Researcher: The target is methylated-DNA-protein-cysteine S-methyltransferase: MFVRDPKRLAPYVQQLKEYFTGTRRVFDVPIDISEFGTEFQRRVLQAVQRIPYGMTISYGGVATSMPDASSYRSVEHAVALNPVLFFIPDHRVVLSNNQVGTYRLGQQEKIRLIKLEKSHLHGNS

The starting nanobody, numbered sequentially like the target, is: QLQLVESGGGLVQAGGSMRLSCAASRNIFLYFMGWHRQAPGKQRELVAKIHVFMPTYADSVKGRFTISRDNTKNTVYLQMNSLKVEDTAVYYCAAIALIFMGTYWGQGTQVTVSS

Backbone model:
């Protein structure tokens, strides 16, 4: 699955702690979604993974960035199925009218994540 | 699998205090933890939730209830003060997994507030 050995979760916990303090922008632990969902859904989640820290892009932007861009709705559904929060940063995918949209942990948490990242952008020289 | 065990419920007079505990079998940092409650004949409702950011509370309990966590004991607490008869409910601990799919519930603990 995404993290197959529960006893090997310590690096994931440590990197999440660093992320939430604003000292980590990029995760370097393995995430394996090869058995998750459909091939299309996996491609959408991989595209989401490439969104840089502190940036947001619309669901339409994700759709347009893919070779076989599909409808906005099919991308929205795939993003909503994200099984690995933060490591696959679907909080960075927003509505095209700059509204935040839905999130598995609630819209307030999505806003907090976006703000966390934006407030720490200028630490990467 | 995550197991959640609530404790601390019981009977209390209105105006009193009670502390609920939820012991988790795994590291709670990987979960968005919360307390829900269900009064007789009503739908289950969120009471409080916590992870890293400031806790969130239902309006009906704000200022009276405090959620906290102890990561070294993998335990989440709900301190309930100034209890009212309308706080009478079964209280459930809940956990939403962050890096895999799953929502986990405890068995519930009864809180009864008498006038």
């Amino acid at each position: 699955m995404f993290v197959r050995d529960p006893k090997r979760l310590a690096p994931y916990v440590q990197q999440l702690k660093e992320y939430f303090t604003g000292t980590r922008r990029v995760f370097d632990v393995p995430i394996d979604i090869s058995e998750f969902g459909t091939e299309f859904q996996r491609r959408v989640l991989q595209a989401v993974q490439r969104i840089p820290y502190g940036m947001t892009i619309s669901y339409g932007g994700v759709a347009t960035s893919m070779p076989d861009a599909s409808s906005y709705r099919s991308v929205e559904h795939a993003v909503a199925l994200n099984p690995v929060l933060f490591f696959i940063p679907d909080h960075r995918v927003v509505l095209s009218n700059n509204q935040v949209g839905t999130y598995r942990l609630g819209q307030q948490e999505k806003i907090r994540l976006i703000k966390l990242e934006k407030s720490h952008l200028h630490g990467n020289s | 699998q995550l197991q959640l065990v609530e404790s601390g419920g019981g009977l209390v007079q209105a105006g009193g205090s009670m502390r609920l505990s939820c012991a988790a079998s795994r590291n709670i940092f990987l979960y968005f933890m919360g307390w829900h409650r269900q009064a007789p004949g009503k739908q289950r409702e969120l009471v409080a939730k916590i992870h890293v950011f400031m806790p969130t509370y239902a309006d009906s309990v704000k200022g009276r209830f405090t959620i906290s966590r102890d990561n070294t004991k993998n335990t989440v607490y709900l301190q309930m003060n100034s209890l009212k008869v309308e706080d009478t409910a079964v209280y459930y601990c809940a956990a939403i997994a962050l890096i895999f799919m799953g929502t986990y519930w405890g068995q519930g603990t009864q809180v009864t507030v008498s006038s």

Modeller: All structures and binding outcomes here are predictions, with no experiments behind them.

Researcher: The binder's Phe53 rests against target Phe20, Arg112 and Leu113. Is F53V favourable or unfavourable for binding?

Modeller: Strongly unfavourable, by prediction. The mutant cannot be placed reliably on the target. Valine is probably too short to reach these partners.

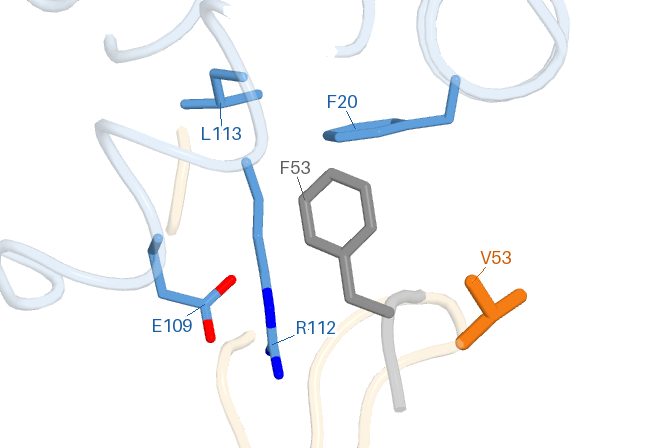
F53V laid onto the earlier pose near target Phe20, Arg112 and Leu113, with the old side chain gray, the new one orange and target residues blue. Only one of the repeated predictions is pictured each time, with dashes for its possible hydrogen bonds; the text counts only contacts that most of the models share.

Researcher: Binder Phe29 touches Val13, Leu16, Lys17 and Phe20 on a target helix. Does F29V make the association less stable?

Modeller: Yes, the modelled association becomes much less stable. No dependable pose emerges, but valine presumably cannot span successive helical turns as the ring does.

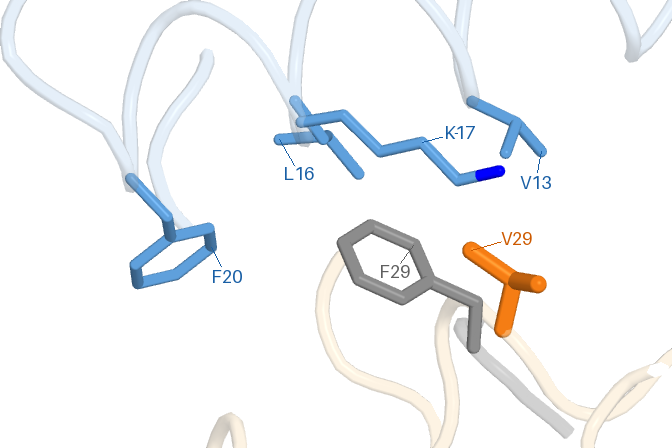
F29V laid onto the earlier pose beside target Val13, Leu16, Lys17 and Phe20.

Researcher: Binder His51 contacts target Phe20. If H51L is introduced, is binding predicted to drop?

Modeller: No, it's predicted to rise, and this mutant becomes the baseline. Leu51 keeps target Phe20 and adds Phe86, Leu105 and Glu109. Binder Lys49 gains a salt bridge to that glutamate, though Phe53 leaves target Arg112 and Leu113. Leucine likely suits this mostly hydrophobic patch better than polar histidine.

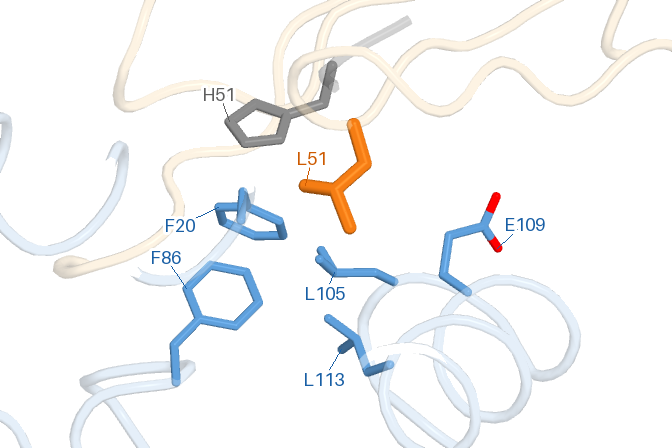
H51L among target Phe20, Phe86, Leu105 and Glu109.

Researcher: Phe100, in the binder's CDR3 loop, only grazes target Pro83. Is F100G favourable or unfavourable?

Modeller: Favourable in the prediction, so it joins the baseline. Gly100's backbone hydrogen-bonds to target Arg104 and the backbone of Pro83, while binder Ala97 and Met101 also engage that arginine. Losing the side chain may let the loop settle closer.

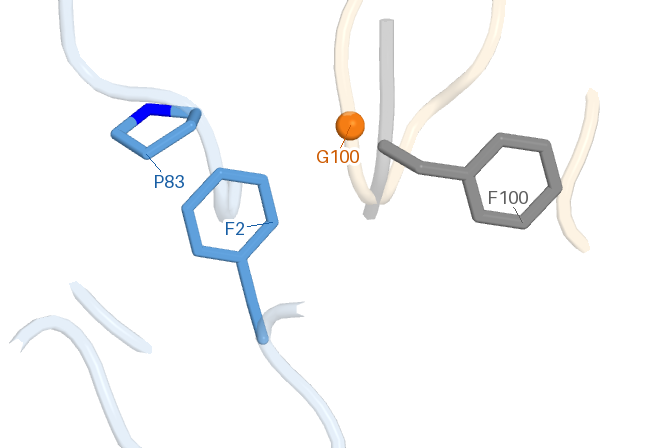
F100G beside target Phe2 and Pro83.

Researcher: Binder Val52, in CDR2, leans on target Phe20. Does V52W destabilize the association?

Modeller: Yes, the predicted association is far less stable. Trp52 reaches target Val13 and Leu16 as well as Phe20, but binder Phe29 loses its contact with Leu16. The large ring may crowd an already occupied site.

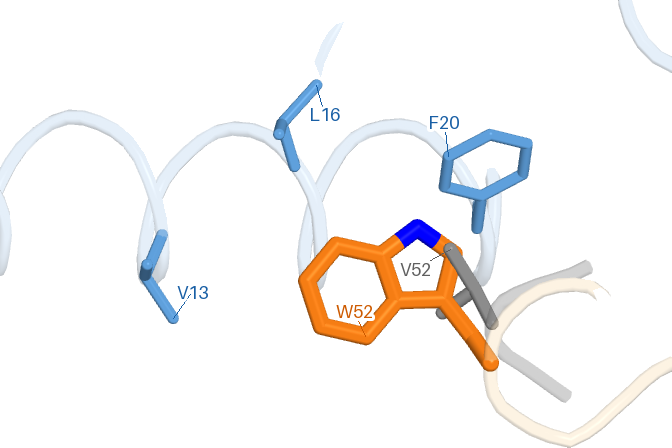
V52W against target Val13, Leu16 and Phe20.

Researcher: Binder Leu98 lies against target Phe86 and Leu105, and shares a backbone hydrogen bond with Leu85. With L98D, is binding predicted to drop?

Modeller: Yes, it's predicted to drop sharply. The mutant's placement is uncertain, but burying a charge among hydrophobic side chains is likely costly.

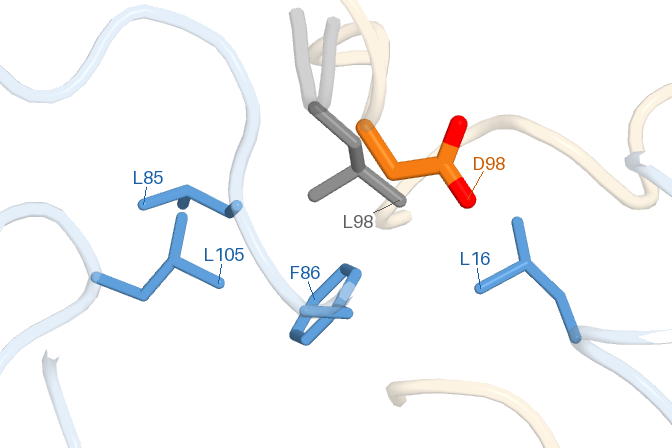
L98D with target Leu16, Leu85, Phe86 and Leu105.

Researcher: Binder Gly100 hydrogen-bonds to target Pro83 and Arg104. Is G100L favourable or unfavourable?

Modeller: Very unfavourable, as modelled. Leu100 loses both bonds and makes no lasting target contact, which suggests that a side chain obstructs the backbone's approach.

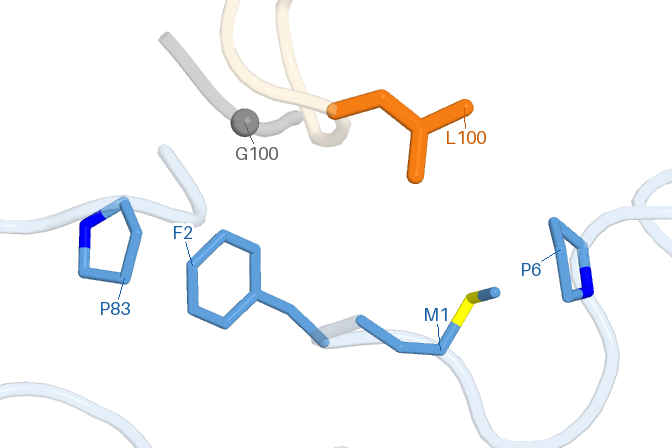
G100L near target Met1, Phe2, Pro6 and Pro83.

Researcher: Binder Phe53 now touches target Lys17, Phe20 and Thr21. Does F53M make the complex less stable?

Modeller: No, computed stability is about the same, and the baseline keeps phenylalanine. Met53 retains target Lys17 and Thr21 but loses Phe20. A long hydrophobic side chain apparently can stand in for the ring.

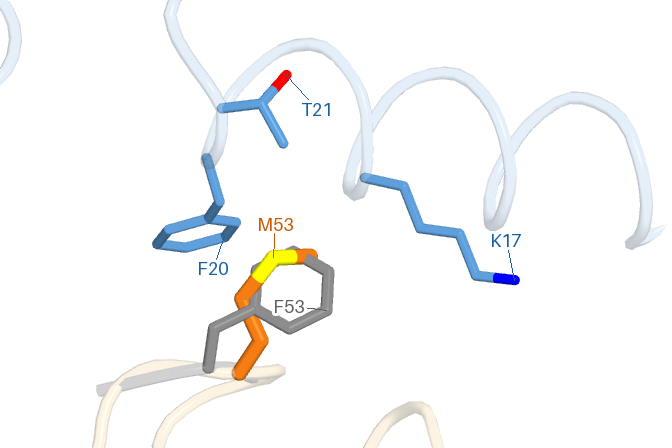
F53M beside target Lys17, Phe20 and Thr21.

Researcher: Binder Phe32, in CDR1, meets target Leu105 and Glu109. Assuming F32M, is binding expected to fall?

Modeller: No, it's expected to rise greatly, and the replacement enters the baseline. Met32 touches only target Leu105, while binder Lys49 now hydrogen-bonds to that residue's backbone and nestles against target Glu109. The slimmer, flexible methionine may make room for the lysine.

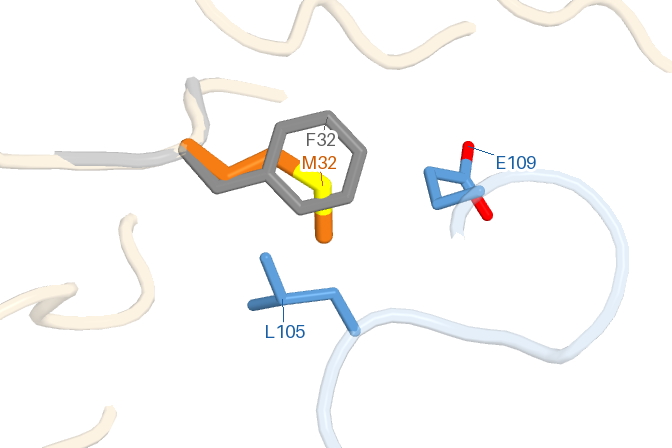
F32M beside target Leu105 and Glu109.

Researcher: In this baseline, binder Gly100 still bonds to the backbone of target Pro83. Is G100P favourable or unfavourable?

Modeller: The prediction is strongly unfavourable. Pro100 merely brushes Pro83, and binder Ala97 and Leu98 lose their hydrogen bonds to target Arg104 and Leu85. Proline lacks a backbone NH to donate, and its rigidity probably distorts the loop.

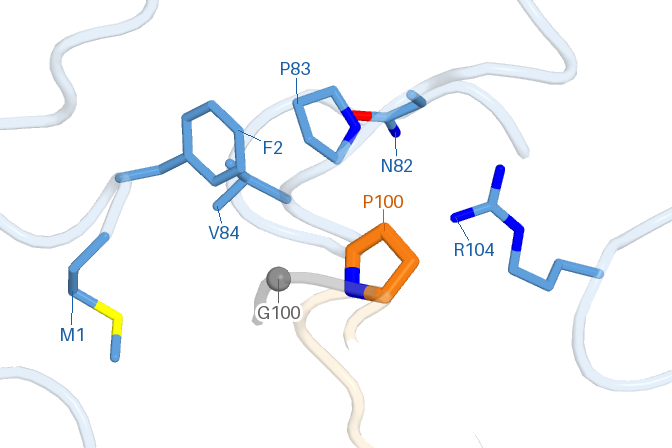
G100P near target Asn82, Pro83, Val84 and Arg104.

Researcher: Binder Phe53 currently sits against target Phe20 and Thr21. Does F53V make this baseline's association less stable?

Modeller: Yes, it's modelled as less stable. Val53 keeps only a glancing contact with target Phe20. Since methionine is tolerated, reach seems to matter more than aromaticity.

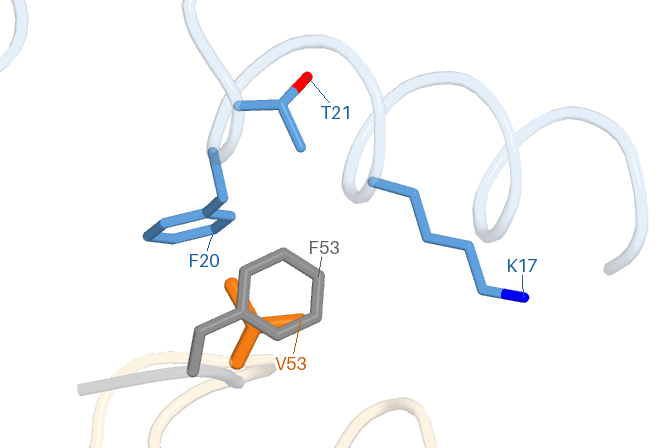
F53V near target Lys17, Phe20 and Thr21.

Researcher: Suppose G100V replaces the binder glycine bonded to target Pro83. Is binding predicted to drop?

Modeller: Yes, it's predicted to drop. Val100 skims target Val3, Pro83 and Arg104 without making the backbone bond. Its branched side chain likely hinders a conformation that glycine adopts easily.

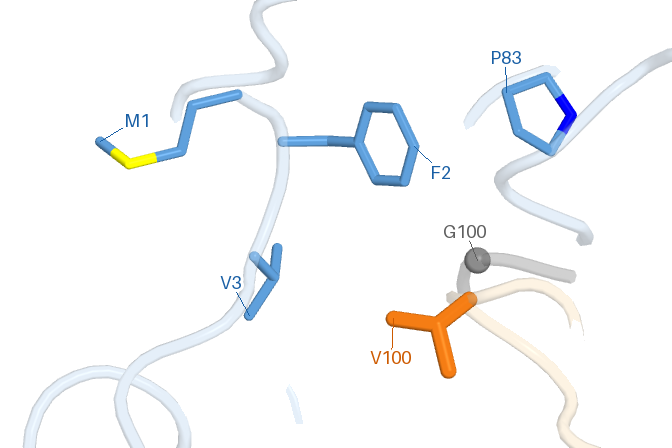
G100V near target Met1, Phe2, Val3 and Pro83.

Researcher: Binder Ile99 contacts Val84 and Phe87 in a target loop. Is I99F favourable or unfavourable?

Modeller: Neither; it looks neutral in the prediction, so isoleucine stays. Phe99 touches the same pair, suggesting that this patch accepts either hydrophobic shape.

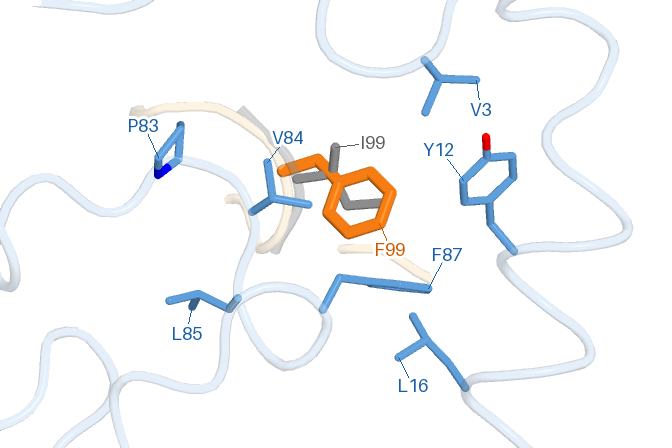
I99F with target Val84, Phe87 and their neighbours.

Researcher: Binder Leu51 sits among target Phe20, Phe86, Leu105 and Glu109. Does L51Q make the association less stable?

Modeller: Yes, predicted stability falls steeply. Gln51 keeps target Phe86 and hydrogen-bonds to Glu109, but gives up Phe20 and Leu105. The new bond apparently cannot repay the lost hydrophobic packing, consistent with histidine also trailing leucine.

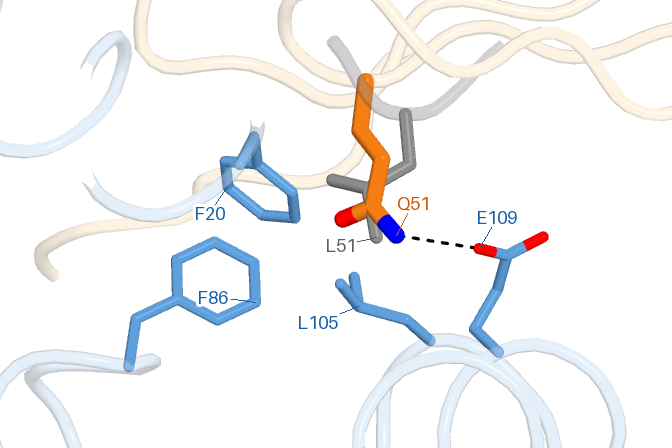
L51Q among target Phe20, Phe86, Leu105 and Glu109.

Researcher: Binder Met32 touches target Leu105. With M32Q, is binding predicted to drop?

Modeller: No, it's predicted to stay level, and methionine remains. Gln32 keeps the contact and adds a hydrogen bond to Leu105's backbone, while binder Ala97 and Ile99 lose target Arg104 and Val84. A slim, flexible shape seems more important here than polarity.

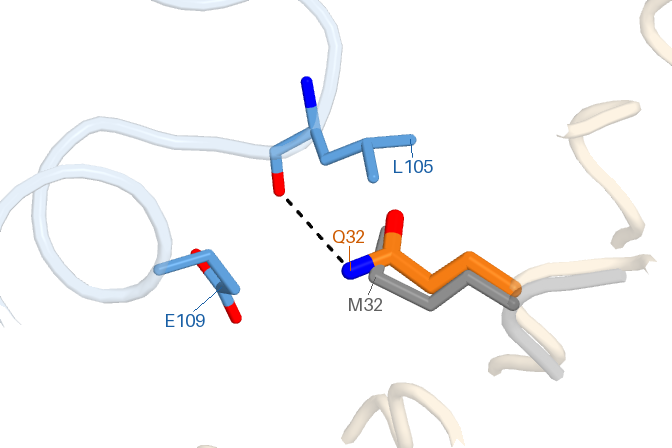
M32Q beside target Leu105 and Glu109.

Researcher: Binder Met101 lies against target Pro83 and Arg104. Is M101P favourable or unfavourable?

Modeller: Unfavourable, by prediction. Pro101 hardly reaches target Arg104, and binder Ala97 loses its hydrogen bond to that residue. Proline is probably too short or too rigid here.

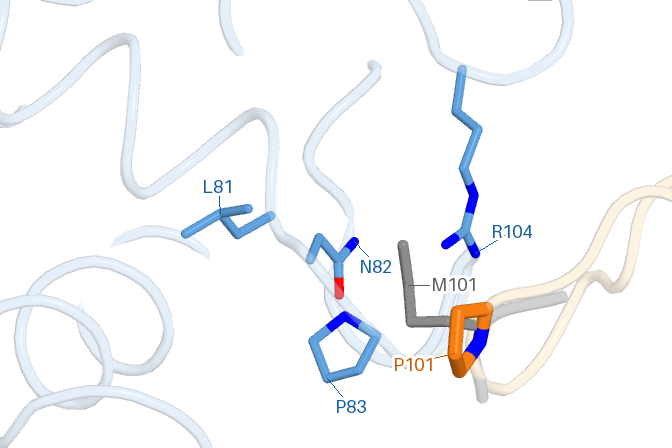
M101P near target Leu81, Asn82, Pro83 and Arg104.

Researcher: Which design ranks highest overall?

Modeller: F32M+H51L+F100G, which has a confidently modelled interface and is predicted to bind far better than the start: QLQLVESGGGLVQAGGSMRLSCAASRNIFLYMMGWHRQAPGKQRELVAKILVFMPTYADSVKGRFTISRDNTKNTVYLQMNSLKVEDTAVYYCAAIALIGMGTYWGQGTQVTVSS

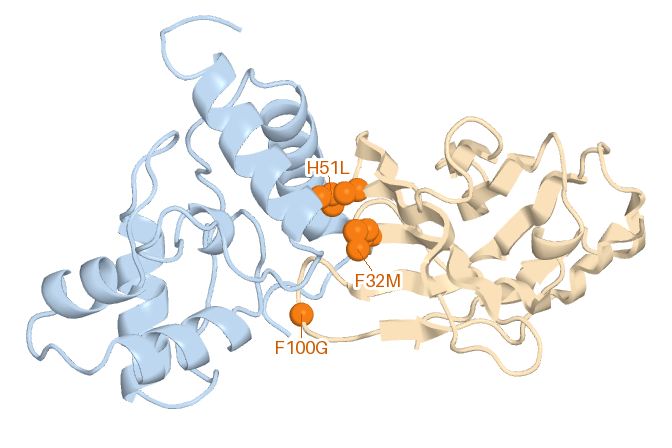
The final complex, with the target pale blue, the binder pale orange and side chains that differ from the start as orange spheres.

Researcher: What does this target want from a binder?

Modeller: The predictions favour hydrophobic coverage of the target helix around Phe20 and of loop residues Phe86 and Leu105. On the binder, that means phenylalanine at 29, leucine at 51 and 98, and a long hydrophobic side chain at 53. Position 99 takes isoleucine or phenylalanine.

They also favour glycine at 100, whose backbone bonds to target Pro83, with methionine beside it at 101. Position 32 does best with flexible methionine or glutamine, which may leave binder Lys49 room to engage target Leu105 and Glu109.

They disfavour valine at 29 or 53, polar residues at 51, tryptophan's bulk at 52, a negative charge at 98, proline at 101 and every side chain tried at 100. Extra contacts from a single residue are no guarantee, because its neighbours may lose theirs.